The starting design is a nanobody against a ubiquitin-like domain-containing protein.

Target: MSGENESGSPSAERNEAPAGGEHLNIKVTDNNNEVFFKIKRSTKLEKLMTAFCERQGKNVDSVRFLFEGQRVQKTDTPDSLEMTDGDTLEVHQEQVGGGSC

Starting design: QVQLQESGGGLEQPGGSLRLSCATSGVSASLRGMGWYRQAPGKQRELVATFSIEGILEYADFVEGRFTISRDNAKNTVYLQMNGLRPEDTAVYYCHALMRNLYTGLLTDYWGQGTQVTVSS

Folding the sequences together gives this model.
Amino acid sequence: MSGENESGSPSAERNEAPAGGEHLNIKVTDNNNEVFFKIKRSTKLEKLMTAFCERQGKNVDSVRFLFEGQRVQKTDTPDSLEMTDGDTLEVHQEQVGGGSC
Amino acid sequence: QVQLQESGGGLEQPGGSLRLSCATSGVSASLRGMGWYRQAPGKQRELVATFSIEGILEYADFVEGRFTISRDNAKNTVYLQMNGLRPEDTAVYYCHALMRNLYTGLLTDYWGQGTQVTVSS
Repeated sequence: MSGENESGSPSAERNEAPAGGEHLNIKVTDNNNEVFFKIKRSTKLEKLMTAFCERQGKNVDSVRFLFEGQRVQKTDTPDSLEMTDGDTLEVHQEQVGGGSC
Repeated sequence: QVQLQESGGGLEQPGGSLRLSCATSGVSASLRGMGWYRQAPGKQRELVATFSIEGILEYADFVEGRFTISRDNAKNTVYLQMNGLRPEDTAVYYCHALMRNLYTGLLTDYWGQGTQVTVSS
């Protein structure tokens, strides 16, 4: 990436990382929303999950994220799950209406 | 105290480009994210693009890779580069900030006044 990251500066610093722009577009869907996240393959998915939930006004503990039917852990990354560009995470509600702390 | 001021809107032709800017002040370490929403006449305000303080970028489906959000922390400015403009992109574009009150933990939305983008042949 550029100098201060994302900078619009025409500087030559191009992205630092050895992978050089290794971003993935990950589709995140729940029954009502489909959005795309652009993240590096080394980024912890906790950050994506937090960003999604905060924008939706949801508690991250009220939902779970699934990749190919498997629950995504907070420490997982696109690399650890072997994700590729365009892969989908499904958001499902945890049980509600009964067992709150 | 938090102030968001958009600029860069205007009239463009289909396929054209615009870069929107949002100058910010009063934004502190409690920032959780910033971005752009839009509202066309008779429609609800909808997400266009946002980033979290941790650098996660989120885009609406209709963006289809045409728009890029970025920021310049030194100037406290957020940008939306809009390429491949279409008539359906015509709307008022609003800068948005999500801030967390450190004492209550509550998240609060802050909005700018909006800048008009019109795409017509």

Numbering runs sequentially along each chain. All structures and binding effects here are computed, not measured.

The binder's CDR2 lies along a target strand, where binder L57 and Y59 form backbone hydrogen bonds with target K38 and F36. Binder I56 and E58 sit between that strand and a helix. On the helix, target E54 forms salt bridges with R32 in the binder's CDR1 and R100 in its CDR3. Each trial mutates the working design, meaning the best so far.

Trial 1 combines L57→I and E58→M, and predicted binding worsens sharply. Binder I57 keeps the backbone bond to target K38 but loses the side-chain packing. M58 still meets target F37 and R55, without glutamate's salt bridge to R55 or its contact with V35.

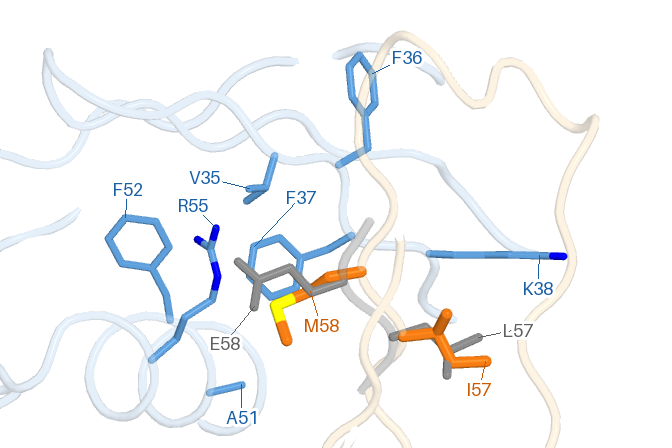
L57→I and E58→M near target V35, F37, K38 and R55, with old side chains gray, new ones orange and target residues blue. Here and below, any dashes link polar atoms that lie close in one sampled model; a bond that most other predictions lack is treated as absent in the text.

Trial 2 makes L57→I alone, and predicted binding is weaker than for the working design. The backbone bond again survives while packing against target K38 goes. Isoleucine branches closer to the backbone and may not reach along the lysine as leucine does.

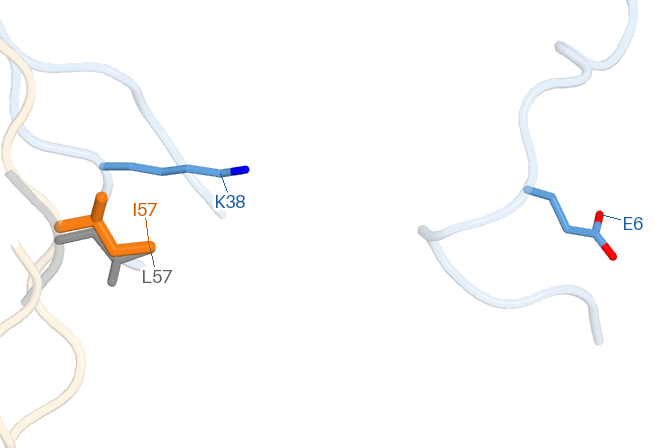
L57→I beside target E6 and K38.

With I53→L in trial 3, binding is expected to deteriorate. Neither side chain makes steady contact with the target, but binder I56 loses touch with target A51, suggesting an indirect effect on CDR2.

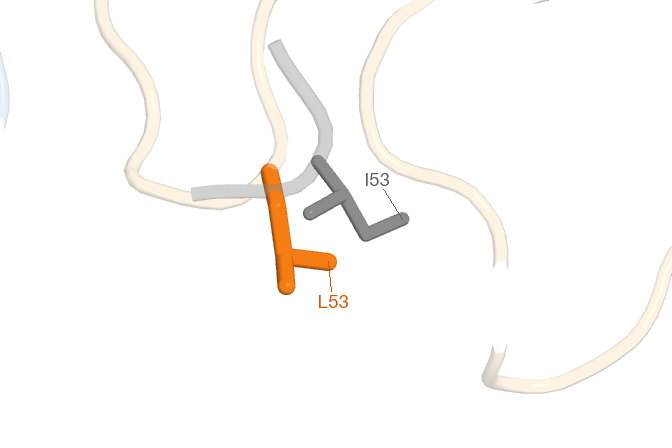
I53→L, with no target residue close enough to draw.

Trial 4 pairs Y59→P with L98→Q, and the modelled hold is far looser. No reliable pose emerges. Proline lacks a backbone NH, which could disrupt pairing with target F36, while glutamine replaces a CDR3 leucine resting against target E54. Either could be responsible.

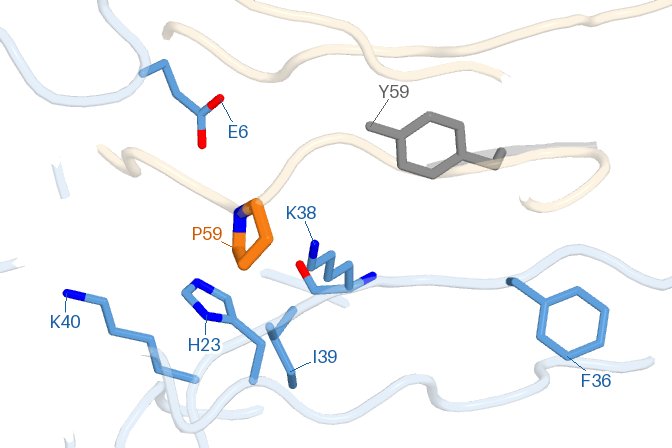
Y59→P, overlaid on the earlier pose, near target F36 and K38.

Carrying Y59→Q and L107→V in trial 5, the binder is predicted to attach much less firmly. Its placement becomes uncertain. Glutamine can still form backbone bonds, so the cause may be the missing ring beside target F36, valine's shorter reach toward target E54, or both.

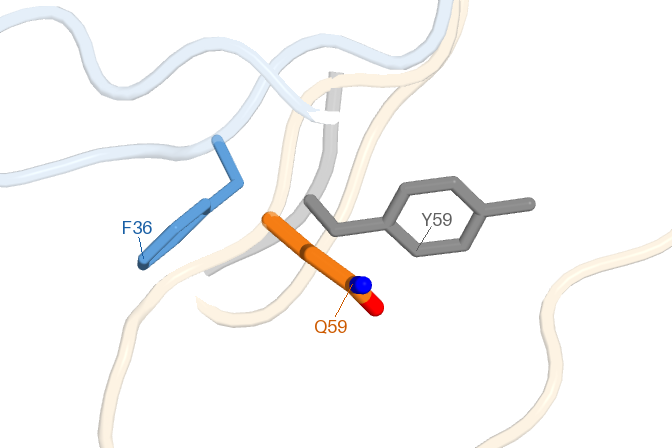
Y59→Q beside target F36.

Trial 6 tests E58→L, and computed binding drops steeply. Glutamate lay against target V35, F37 and R55 and paired with the arginine's charge. Leucine looks plausible for this largely hydrophobic patch, but there is no dependable pose to show whether charge or shape is the problem.

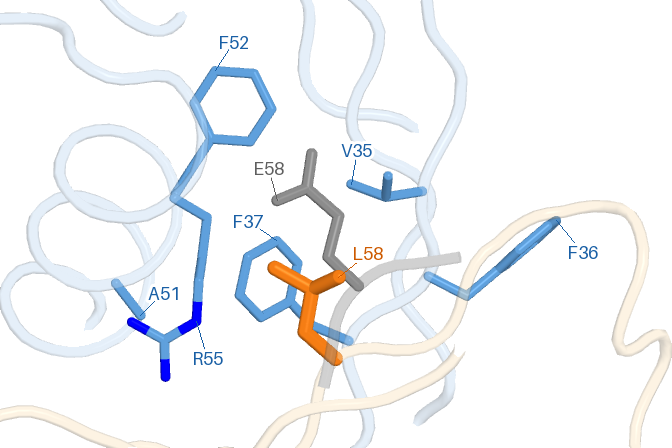
E58→L among target V35, F37 and R55.

For E54→F with L57→F in trial 7, predicted binding strength is far below the working design's. The original binder residues rested against target K47 and K38. The rings may fit poorly against these lysines, but the complex is too uncertain to assign blame.

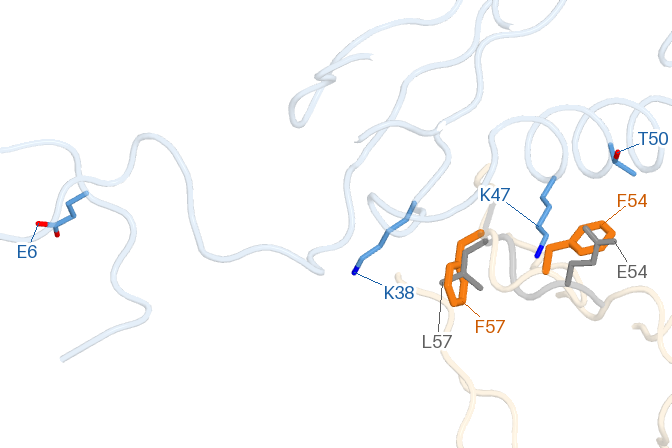
E54→F and L57→F near target K38, K47 and T50.

With I56→F in trial 8, modelled binding deteriorates greatly. The isoleucine nestled among target F37, I39, K47 and A51. The variant finds no settled position, probably because a rigid ring is too bulky for this pocket.

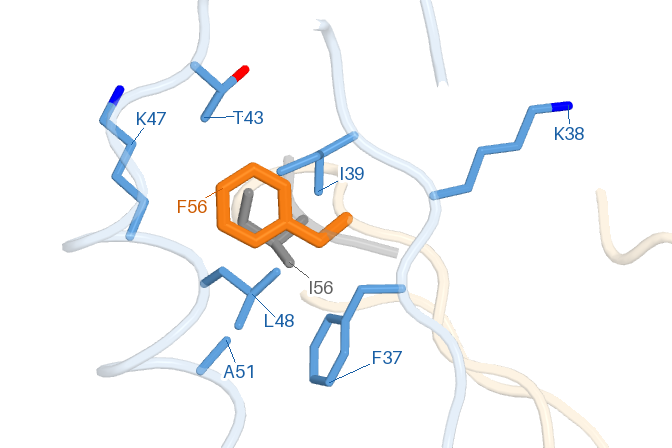
I56→F among target F37, I39, K47 and A51.

Trial 9 makes R32→S and S52→A, and the predicted grip is much looser. Serine cannot replace the binder arginine's salt bridge to target E54, whereas binder S52 only grazed target A51. No trustworthy pose remains, and this trial cannot separate the mutations.

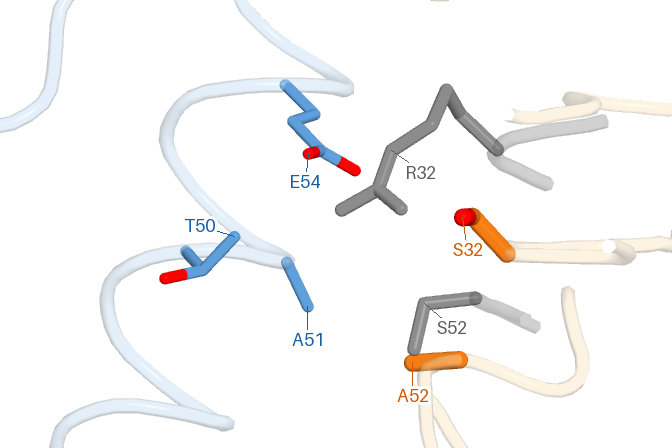
R32→S and S52→A near target T50, A51 and E54.

Carrying T50→D in trial 10, the binder is expected to attach far less firmly. Its threonine just brushed target R55. Aspartate might pair with that arginine, but no convincing pose forms, perhaps because a partly buried charge near binder E58 is costly.

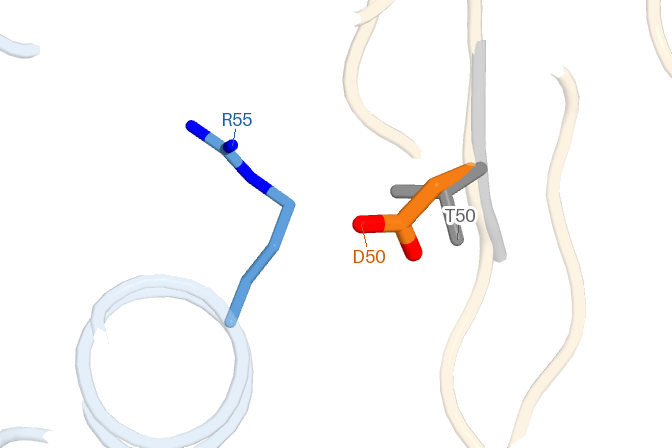
T50→D, overlaid on the earlier pose, beside target R55.

Trial 11 brings E54→Y and L107→F, and predicted binding worsens. Binder Y54 keeps contact with target K47 and adds target T50, while F107 still meets target E54. That glutamate, however, loses its contact with binder L98 and its salt bridge with R100, which may outweigh the added packing.

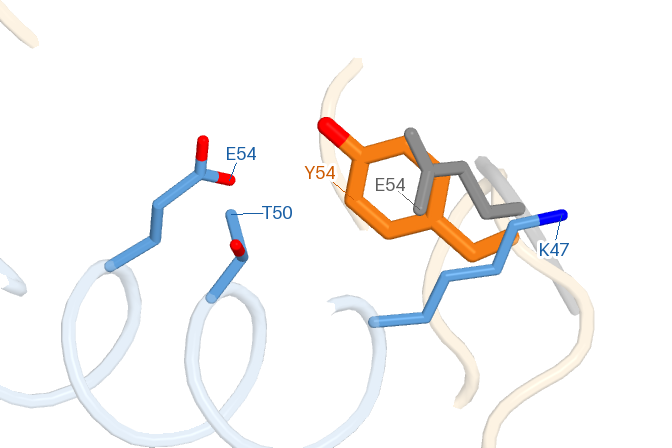
E54→Y near target K47, T50 and E54.

For R32→N with R100→Y in trial 12, computed binding is much weaker than for the working design. Both binder arginines paired with target E54, and both replacements are neutral. Leaving that charge without a partner plausibly explains why no stable placement is found.

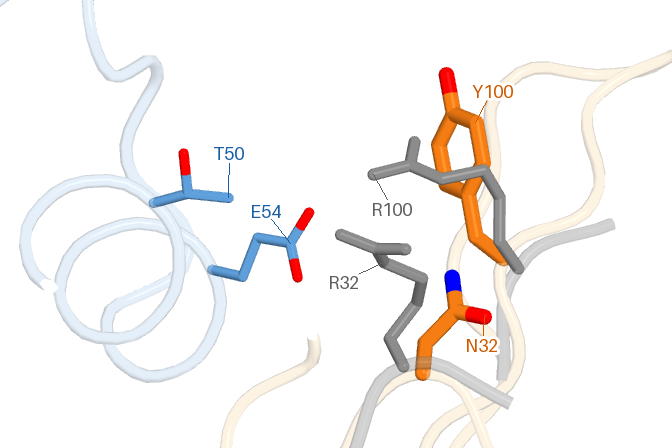
R32→N and R100→Y, overlaid on the earlier pose, near target T50 and E54.

With S52→A and I53→L in trial 13, binding is predicted to improve. Binder A52 still only grazes target A51, and L53 makes no steady contact. Elsewhere, binder E54 gains a salt bridge to target K47, and Y59 gains a hydrogen bond to target N25 and packing against F36, although I56 loses target A51. Since I53→L alone was unfavorable, alanine seems to make the difference in this pairing, perhaps by resettling CDR2. Both mutations enter the working design.

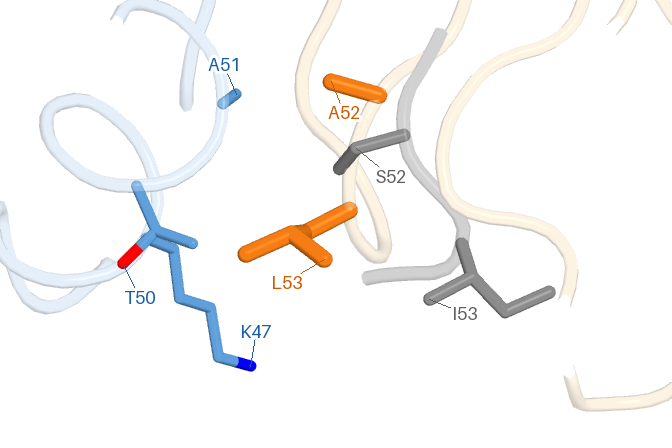
S52→A and I53→L near target K47, T50 and A51.

Trial 14 makes L57→G, and the modelled hold is far looser than the working design's. The pose becomes unreliable. Glycine removes the side chain lying against target K38 and may leave the backbone too flexible to pair well with the strand.

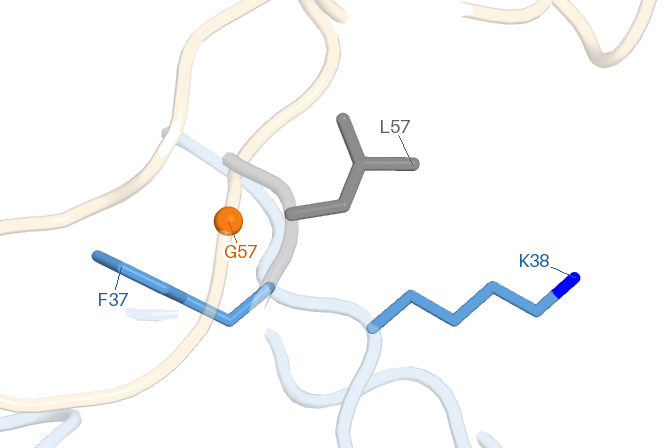
L57→G, overlaid on the earlier pose, beside target F37 and K38.

Carrying R32→S alone in trial 15, the binder is predicted to attach much less firmly. Again no credible pose forms. Binder R100 is still present, so it apparently cannot make up for the loss of R32's salt bridge to target E54.

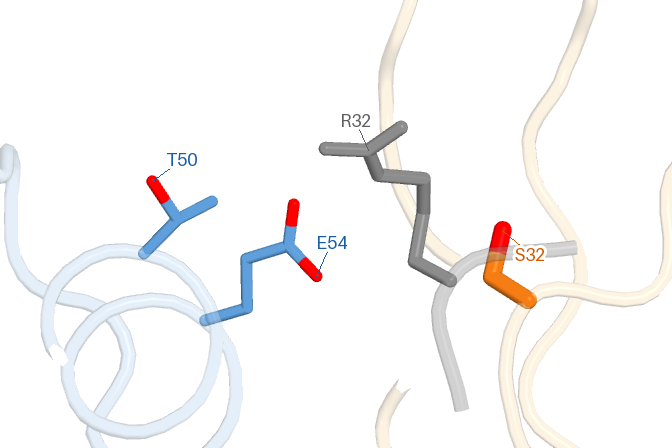
R32→S near target T50 and E54.

Trial 16 tests E58→I, and computed binding improves. Isoleucine keeps the contacts with target V35, F37 and R55 but gives up the salt bridge, and binder L47 also loses contact with R55. A well-fitting nonpolar side chain seems worth more here than the charge pair. Leucine's poor result came before positions 52 and 53 changed, so shape or background could explain the contrast. I58 joins the working design.

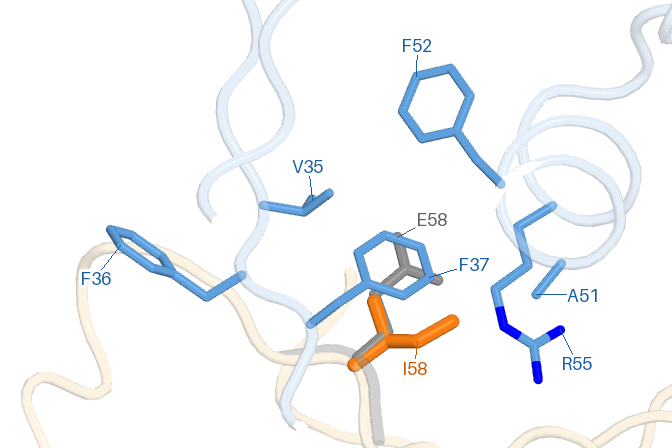
E58→I among target V35, F37 and R55.

For I58→M in trial 17, predicted binding is about level with the working design. Methionine covers the same target residues and reaches A51, while binder T50 loses its packing against target R55. These changes may cancel, and the working design keeps I58.

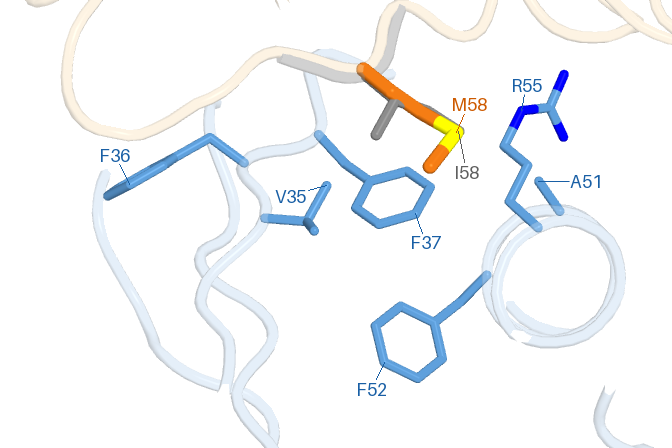
I58→M among target V35, F37, A51 and R55.

With G33→E and L57→R in trial 18, binding is expected to deteriorate sharply. Binder E33 presses against target R55, which glycine scarcely reached, and R55 trades contact with binder T50 for L47. R57 keeps the backbone bond and packing with target K38 but brings like charges together. Repulsion and crowding are both possible causes.

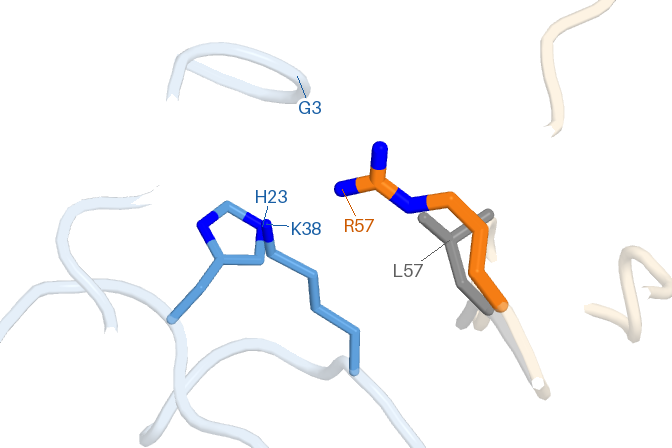
L57→R near target H23 and K38.

The best design overall carries S52→A, I53→L and E58→I. It is predicted to bind far better than the start, with a confidently modelled interface.

Final design: QVQLQESGGGLEQPGGSLRLSCATSGVSASLRGMGWYRQAPGKQRELVATFALEGILIYADFVEGRFTISRDNAKNTVYLQMNGLRPEDTAVYYCHALMRNLYTGLLTDYWGQGTQVTVSS

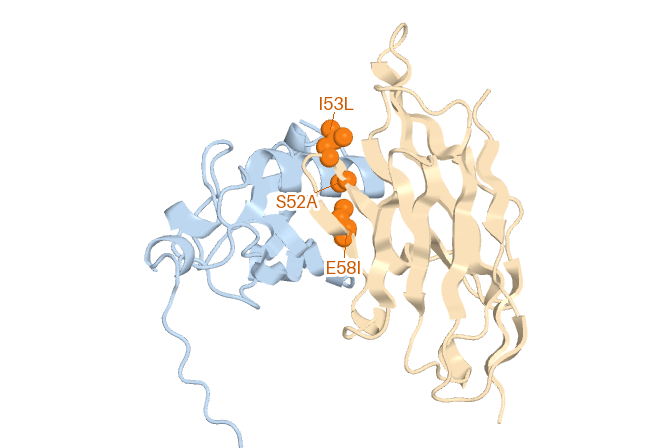
The final complex, with the target pale blue, the binder pale orange and side chains that differ from the start as orange spheres.

The predictions favor a binder that pairs its CDR2 backbone with target F36 and K38. Leucine suits binder position 57, and tyrosine at 59 can engage target F36 and N25. The groove between strand and helix favors aliphatic side chains: isoleucine at binder 56, and isoleucine or methionine at 58 once A52 and L53 are in place. On the helix, the favored arrangement has binder R32 and, less certainly, R100 paired with target E54, and binder E54 paired with target K47.

The predictions argue against removing binder R32, or placing aspartate at 50, phenylalanine at 56, or glycine or isoleucine at 57. Proline at 59, arginine at 57 and aromatics at 54 also look unfavorable, though each was tried only alongside another mutation.